Q: What is the target, and where does the starting binder, a nanobody, sit on it? The sequences are these, each numbered straight along its chain rather than by an antibody scheme.
Target, an SRPBCC domain-containing protein from Actinomycetota: MAGSTGRNNDIISLRIVTQFPAEAARIFSIIGDGGQWPETLDPRILKRNPNSRVIAALADFSRPEFTIEPNTEGCEVTLLHDLIQNDEDRNEYQKLWSAWFKTINKRVTV
Starting nanobody: EVQLVESGGGLVQAGGSLRLSCVASGITVSDNDFAWYRQPPGNERDWVATIFGDLTRYADSVKGRFTVSRDNAKNTLYLQMNSLEPEDTATYYCWDFEERIWGQGTLVTVSS

Predicted starting complex, target first:
């Protein structure tokens, strides 16, 4: 793959904020388990802070980081996904993460 | 408070070497993920190198010439720069991915 040679300063990144009607521990039990991630990703989990943060590296060396913050309606999850290689991949990740968050929401809604 | 302080920049002739340091306080270098970036005069900040745990990756323009490493005892990240070229002239910054902070930068000037 031909890549840009150092002139582009951009960290191509993606940020999604989602409110879940579930406690942080429940959401952490899903996000903190790499086996529950969308099948195409196969993440290497770099760090888990219980109930609050999950950091991984993907095969393309991009870095999704989830922050989970409890609130009165359940918890809010912020995904910050850094070092995405190009805009096409960012658009695909946007679709993939949004679909996964919808799936998680269905699972945790009683 | 978390701080990153870069040092080791200066004026060097083409073909020369410099080692930059990024000293961290308020965090432990072995726990976090880091990158080096550089900003050439009048240009945008460019990615140079990344260190995630034991994994390293370099921009094509510096591969084989630059090496990133950690010294956990000194809580310091290093960038060893060899075979410097005038195009390497820039302010060099370290970046902590978890804390979302830059250092103040250190200027490297490579003269032909």
């Amino acid at each position: 793959m031909a890549g840009s040679t150092g002139r582009n300063n951009d960290i191509i990144s993606l940020r999604i904020v989602t409110q879940f009607p579930a406690e942080a521990a429940r959401i952490f039990s899903i996000i903190g388990d790499g086996g529950q991630w969308p099948e195409t990703l196969d993440p290497r989990i770099l760090k888990r802070n219980p109930n609050s943060r999950v950091i991984a590296a993907l095969a393309d060396f991009s870095r999704p980081e989830f922050t989970i913050e409890p609130n009165t309606e359940g918890c809010e999850v912020t995904l910050l996904h850094d070092l995405i290689q190009n805009d096409e991949d960012r658009n695909e990740y946007q679709k993939l993460w949004s679909a996964w968050f919808k799936t998680i929401n269905k699972r945790v809604t009683v | 408070e978390v701080q990153l302080v870069e040092s080791g920049g200066g004026l060097v002739q083409a073909g020369g070497s410099l080692r930059l340091s990024c000293v961290a306080s308020g965090i432990t270098v072995s726990d976090n993920d880091f990158a080096w970036y550089r900003q050439p005069p009048g240009n945008e900040r460019d990615w140079v190198a990344t260190i995630f745990g034991d994994l390293t990756r370099y921009a094509d323009s510096v591969k084989g010439r630059f090496t990133v490493s950690r010294d956990n005892a000194k809580n310091t990240l290093y960038l060893q720069m060899n075979s410097l070229e005038p195009e390497d002239t820039a302010t060099y910054y370290c970046w902590d991915f978890e804390e979302r902070i830059w250092g103040q930068g250190t200027l490297v000037t490579v003269s032909s």

A: The target may be one domain of a longer protein; SRPBCC folds typically enclose a deep hydrophobic pocket. In the starting model the site mixes charge and grease. Target strands supply Arg44, Lys47, Arg53, Arg63, Glu65 and Asp82, with Phe61, Leu80 and Leu83 among them. The binder's Phe52 and Leu55 (CDR2) and Phe97 (CDR3) cover greasy patches, while its Asp33 (CDR1), Glu98 and Arg100 (CDR3) form salt bridges. Nothing here is measured in a lab: the structures are computed, and so is every verdict of better or worse.

Q: Start with CDR3. Arg100 to Trp: keep or toss, going by predicted binding?

A: Toss; predicted binding worsens, and the starting design remains the incumbent. Arg100 pairs with the target's Glu65 and Asp82 and rests on Leu80, despite lying near the like-charged Arg63. Trp100 has no reliably placed contacts. A likely reason is that a neutral ring cannot replace a positive charge facing two acids.

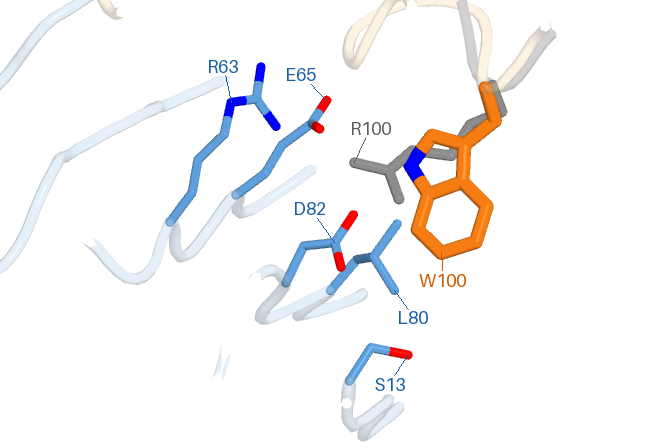
Arg100 to Trp, near target Ser13, Arg63, Glu65, Leu80 and Asp82; the old side chain is gray, the new one orange and the target blue. Dashes in these pictures mark polar contacts in a single prediction; the text goes by what most predictions agree on, which may be fewer bonds.

Q: Next, a double variant: Leu55 to Glu in CDR2 with Trp95 to Tyr in CDR3. Does it retain, exceed or fall short of the incumbent's predicted binding?

A: It exceeds it by a wide margin and becomes the incumbent. Leu55 packs on the target's Arg44 and Phe61; Glu55 instead makes a salt bridge with Arg44, a natural match of charges. Trp95 has no steady target contact, whereas Tyr95 packs on Arg63 and Leu83. The whole pose also shifts: the binder's Trp47 reaches Phe61, and Asp33 loses its salt bridge with Arg63. With two edits and a new pose, neither edit can claim the gain.

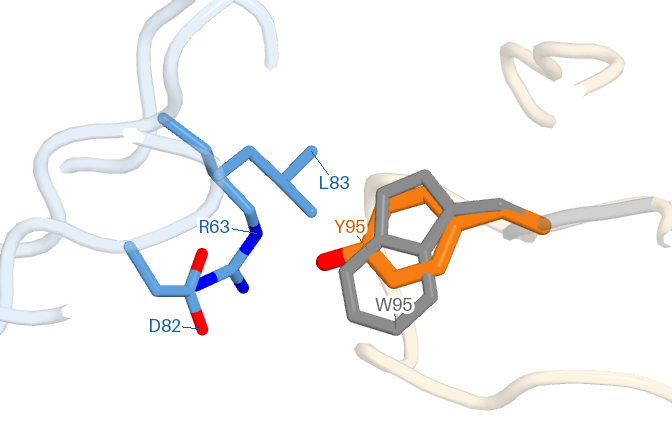
Trp95 to Tyr, with the old binder laid onto the new pose, near target Arg63, Asp82 and Leu83.

Q: In what direction, if any, would Phe97 to Trp in CDR3 move predicted binding?

A: Downward, so the incumbent stays. In the new pose Phe97 packs on the target's Leu46, Ala57, Arg63 and Leu83, and its backbone hydrogen-bonds to Arg63. Trp97 keeps all of that, adds Phe61 and Ser62, and its side chain hydrogen-bonds to the backbone of Ala56. The contacts don't explain the loss; perhaps the bulkier ring fits less comfortably.

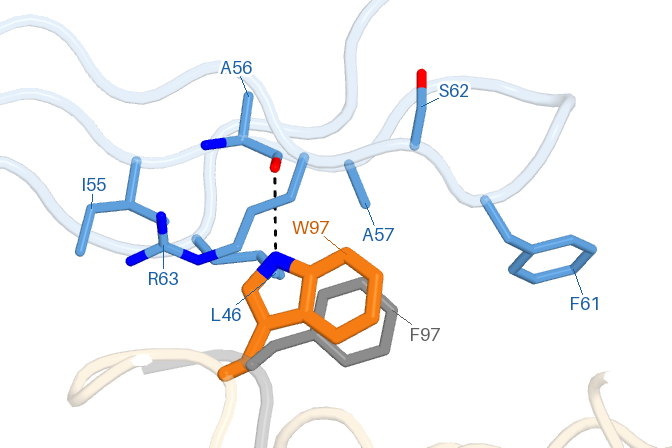
Phe97 to Trp, near target Leu46, Ile55, Ala56, Ala57, Phe61, Ser62 and Arg63.

Q: Would you expect Phe52 to His in CDR2 to loosen the predicted hold on the target?

A: Yes, it loosens it greatly, and the incumbent stands. Phe52 packs on the target's Arg44, Leu46, Ala57 and Phe61, with a backbone hydrogen bond to Arg44. His52 keeps only Leu46. The pose shifts too, and the binder's Thr50 comes away from Phe61. Losing every contact with Arg44 may be part of the cost.

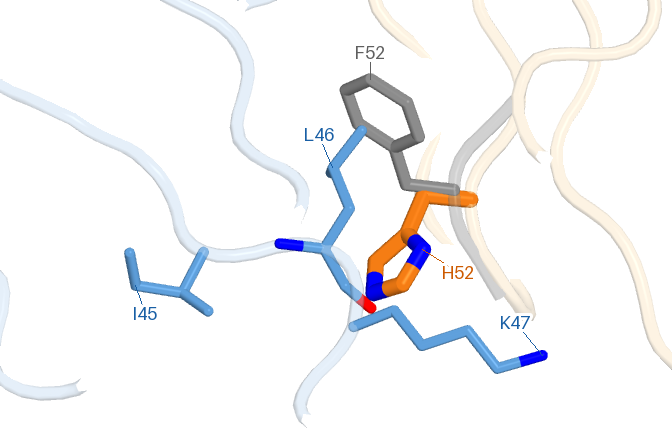
Phe52 to His, with the old binder laid onto the new pose, near target Ile45, Leu46 and Lys47.

Q: If Tyr95 in CDR3 became Ser, would predicted binding suffer?

A: Yes, it would suffer badly; the incumbent is unchanged. Tyr95 lies against the target's Arg63 and Leu83, and the model gives Ser95 no dependable contact with either. Serine is probably too small to cover that ground.

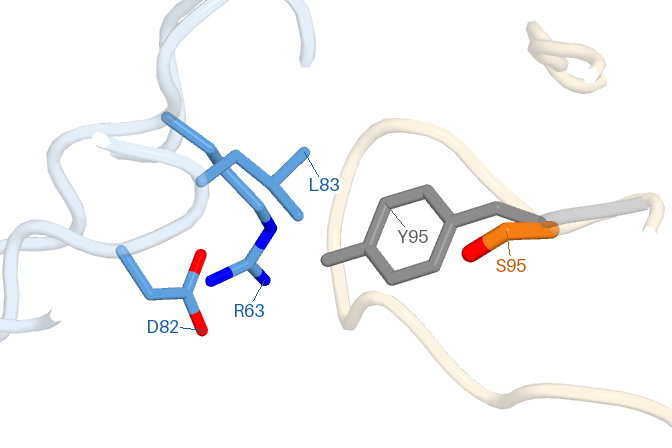
Tyr95 to Ser, with the variant laid onto the earlier design's pose, near target Arg63, Asp82 and Leu83.

Q: Back to position 97, with Phe97 to Tyr. Keep or toss, on predicted binding?

A: Keep; predicted binding improves, and this variant is the new incumbent. Tyr97 preserves the packing on the target's Leu46, Ala57, Arg63 and Leu83 and the backbone hydrogen bond to Arg63. Its side chain adds a hydrogen bond to the backbone of Phe61. That extra polar contact, made without giving up the ring, plausibly explains the gain.

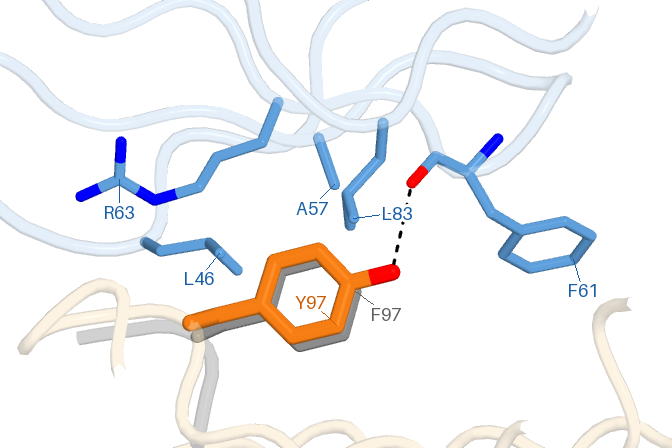
Phe97 to Tyr, near target Leu46, Ala57, Phe61, Arg63 and Leu83.

Q: Does Tyr95 to Asp retain, exceed or fall short of the incumbent's predicted binding?

A: It falls far short, so the incumbent holds. An acid might look attractive beside the target's Arg63, yet Asp95 settles into no clear contact. Its short, charged side chain likely cannot replace tyrosine's packing on Leu83.

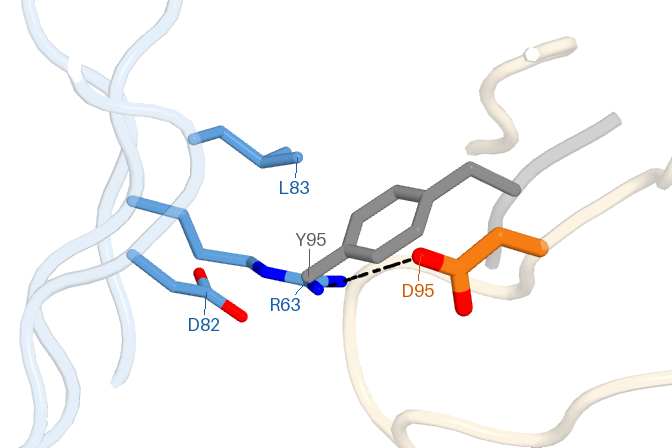
Tyr95 to Asp, near target Arg63, Asp82 and Leu83.

Q: Now a pair: Arg57 to Asp in CDR2 and Tyr95 to Leu in CDR3. Which way does predicted binding move?

A: Sharply downward; neither edit is carried forward. Asp57 still packs on the target's Phe61, as Arg57 does. Leu95 keeps Leu83 but loses Arg63. The lost packing is a plausible factor, but the charge reversal at 57 comes with it, so the blame cannot be divided.

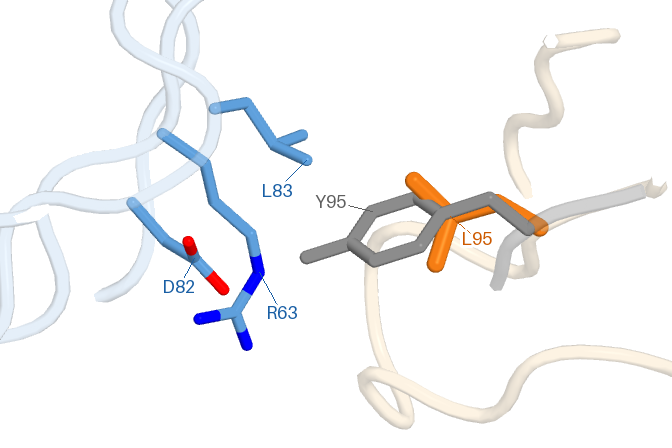
Tyr95 to Leu, near target Arg63, Asp82 and Leu83.

Q: Would Tyr95 to Gln loosen the predicted hold?

A: Yes, severely, and the incumbent remains. Gln95 has length and polarity but no ring, and its contacts with the target's Arg63 and Leu83 are no longer placed with confidence. Polarity alone seems a poor substitute for an aromatic face here.

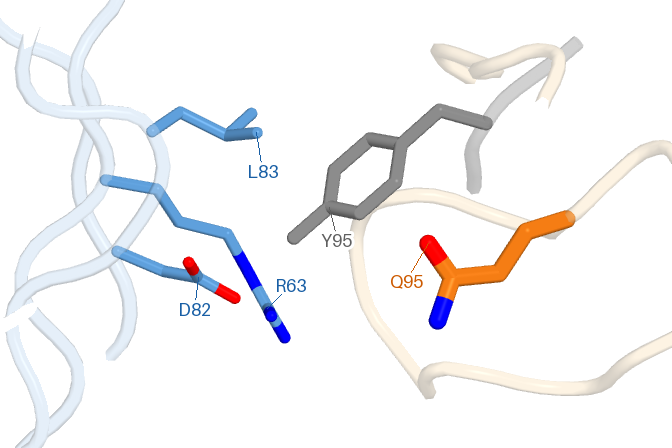
Tyr95 to Gln, near target Arg63, Asp82 and Leu83.

Q: If Asp33 in CDR1 became Asn and Tyr95 became Arg together, would predicted binding suffer?

A: Yes, heavily; the incumbent stays. Asp33 now only grazes the target's Leu46, while Tyr95 packs on Arg63 and Leu83. Neither replacement has a trustworthy placement. Arg95 would bring positive charge towards Arg63, which may hurt, but this pair cannot separate the two edits.

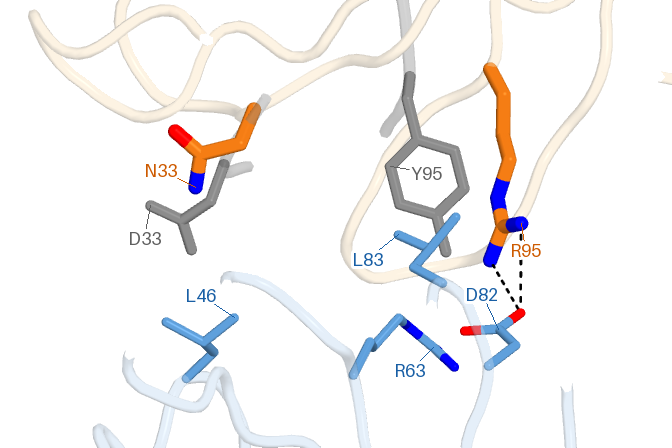
Asp33 to Asn with Tyr95 to Arg, near target Leu46, Arg63, Asp82 and Leu83.

Q: What about a greasy side chain, Tyr95 to Val: keep or toss, on predicted binding?

A: Toss; predicted binding drops a long way, and the incumbent is kept. Val95 is hydrophobic, yet it shows no secure contact with the target's Arg63 or Leu83. It is probably too small to span them.

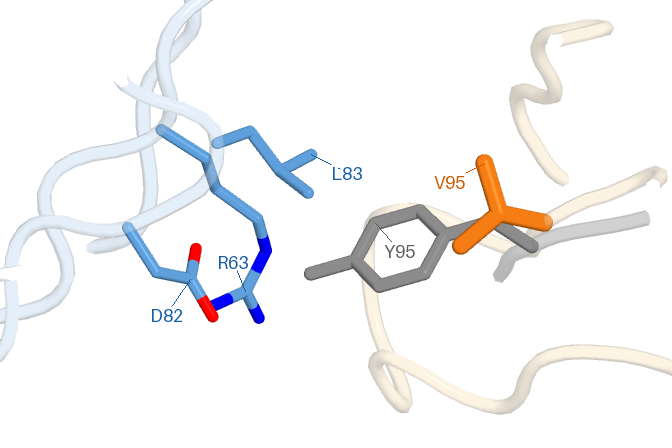
Tyr95 to Val, near target Arg63, Asp82 and Leu83.

Q: Returning to CDR2, does Phe52 to Thr retain, exceed or fall short of the incumbent's predicted binding?

A: It roughly retains it, and with no clear gain the incumbent keeps Phe52. Thr52 loses the packing on the target's Ala57 and Phe61 but still touches Arg44 and Leu46, with hydrogen bonds to Arg44 from both its backbone and its side chain. Those polar contacts may offset the lost ring.

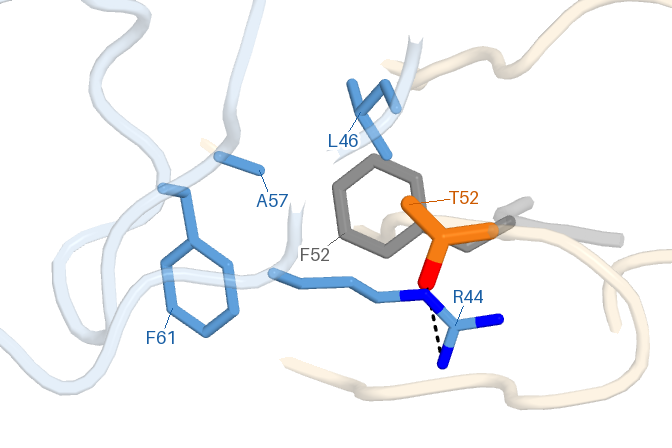
Phe52 to Thr, near target Arg44, Leu46, Ala57 and Phe61.

Q: And Phe52 to Ser combined with Arg57 to Leu, both in CDR2: which direction for predicted binding?

A: Far downward, leaving the incumbent in place. Phe52 covers the target's Arg44, Leu46, Ala57 and Phe61, and Arg57 packs on Phe61; neither Ser52 nor Leu57 has a clearly resolved contact. The loss of packing fits the result, but which edit does more harm stays open.

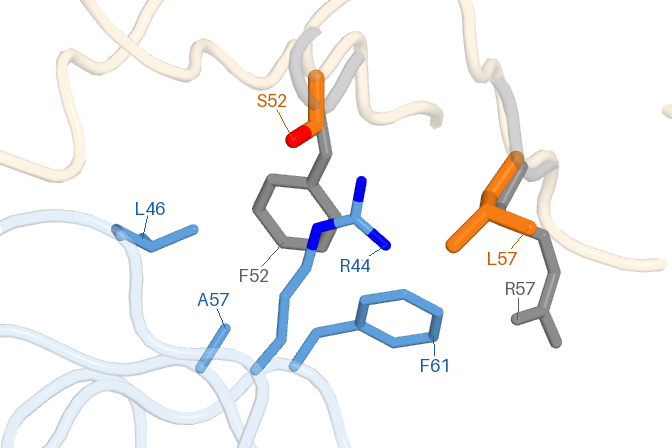
Phe52 to Ser with Arg57 to Leu, with the variant laid onto the earlier design's pose, near target Arg44, Leu46, Ala57 and Phe61.

Q: Would Arg57 to Tyr loosen the predicted hold?

A: No, it tightens it, and this variant becomes the incumbent. Tyr57 still packs on the target's Phe61 and adds a hydrogen bond to Arg44. An aromatic side chain with a polar end seems to serve both neighbors.

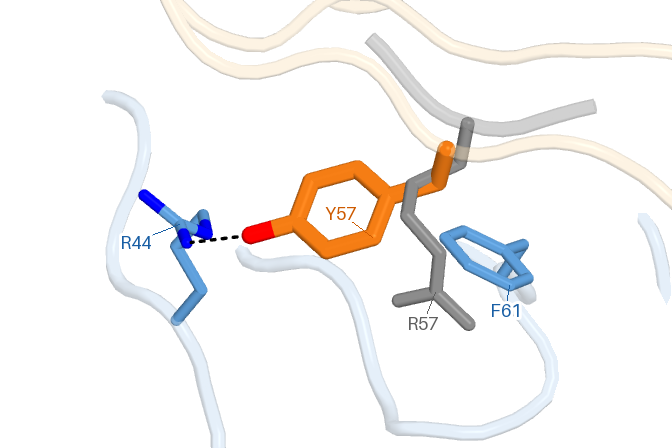
Arg57 to Tyr, near target Arg44 and Phe61.

Q: If Tyr95 became Ile, would predicted binding suffer?

A: Yes, it would, so the incumbent stays. Ile95 still packs on the target's Leu83 but no longer on Arg63, even as the binder's framework Arg45 gains packing on Asp10. Isoleucine's grease appears to do only part of tyrosine's job.

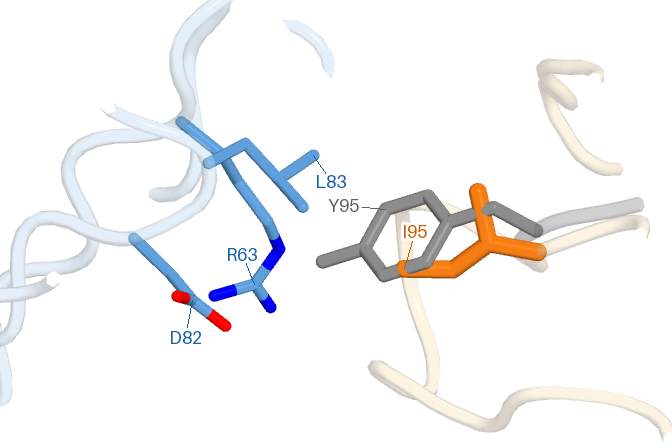
Tyr95 to Ile, near target Arg63, Asp82 and Leu83.

Q: Tyr97 to Leu: keep or toss, on predicted binding?

A: Toss; predicted binding worsens, and the incumbent is retained. Leu97 keeps its packing on the target's Leu46 and the backbone hydrogen bond to Arg63. It loses the packing on Ala57, Arg63 and Leu83 and the side-chain hydrogen bond to Phe61's backbone. A smaller side chain with no polar group plausibly accounts for that.

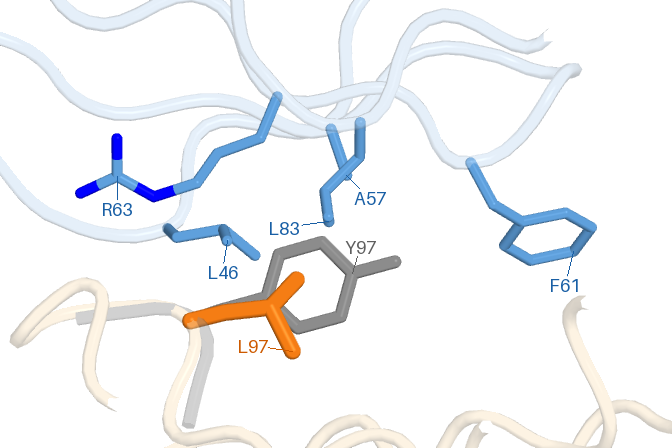
Tyr97 to Leu, near target Leu46, Ala57, Phe61, Arg63 and Leu83.

Q: Which design is best overall, then?

A: The incumbent carrying Glu55, Tyr57, Tyr95 and Tyr97, predicted to be far better than the start.
Best design: EVQLVESGGGLVQAGGSLRLSCVASGITVSDNDFAWYRQPPGNERDWVATIFGDETYYADSVKGRFTVSRDNAKNTLYLQMNSLEPEDTATYYCYDYEERIWGQGTLVTVSS

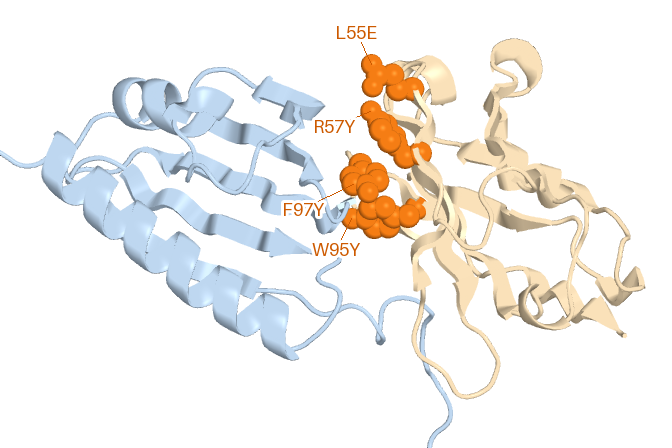
The whole complex, target pale blue and binder pale orange, with the side chains changed from the start as orange spheres.

Q: What does this target want from a binder?

A: The predictions favor a tyrosine-rich surface over the target's Phe61, Arg63 and Leu83, with acid or hydrogen-bonding groups near Arg44. Position 95 is the most demanding: Ser, Asp, Gln, Val and Ile each lose alone, and Leu and Arg fail in pairs, so keep Tyr. At 97, Tyr is favored over Phe, and Phe over Trp; Leu also falls below Tyr.

At 52, Phe and Thr look equivalent, while His is best avoided; Ser is suspect, though tested only alongside another edit. At 57, Tyr beats Arg, and Asp and Leu appear only in losing pairs. Glu55 suits Arg44 by charge, but its own share of the gain is unproven because it arrives with Tyr95. Arg100 is worth keeping: it still bridges to Asp82 in the best model, although Trp was tried there only in the starting pose.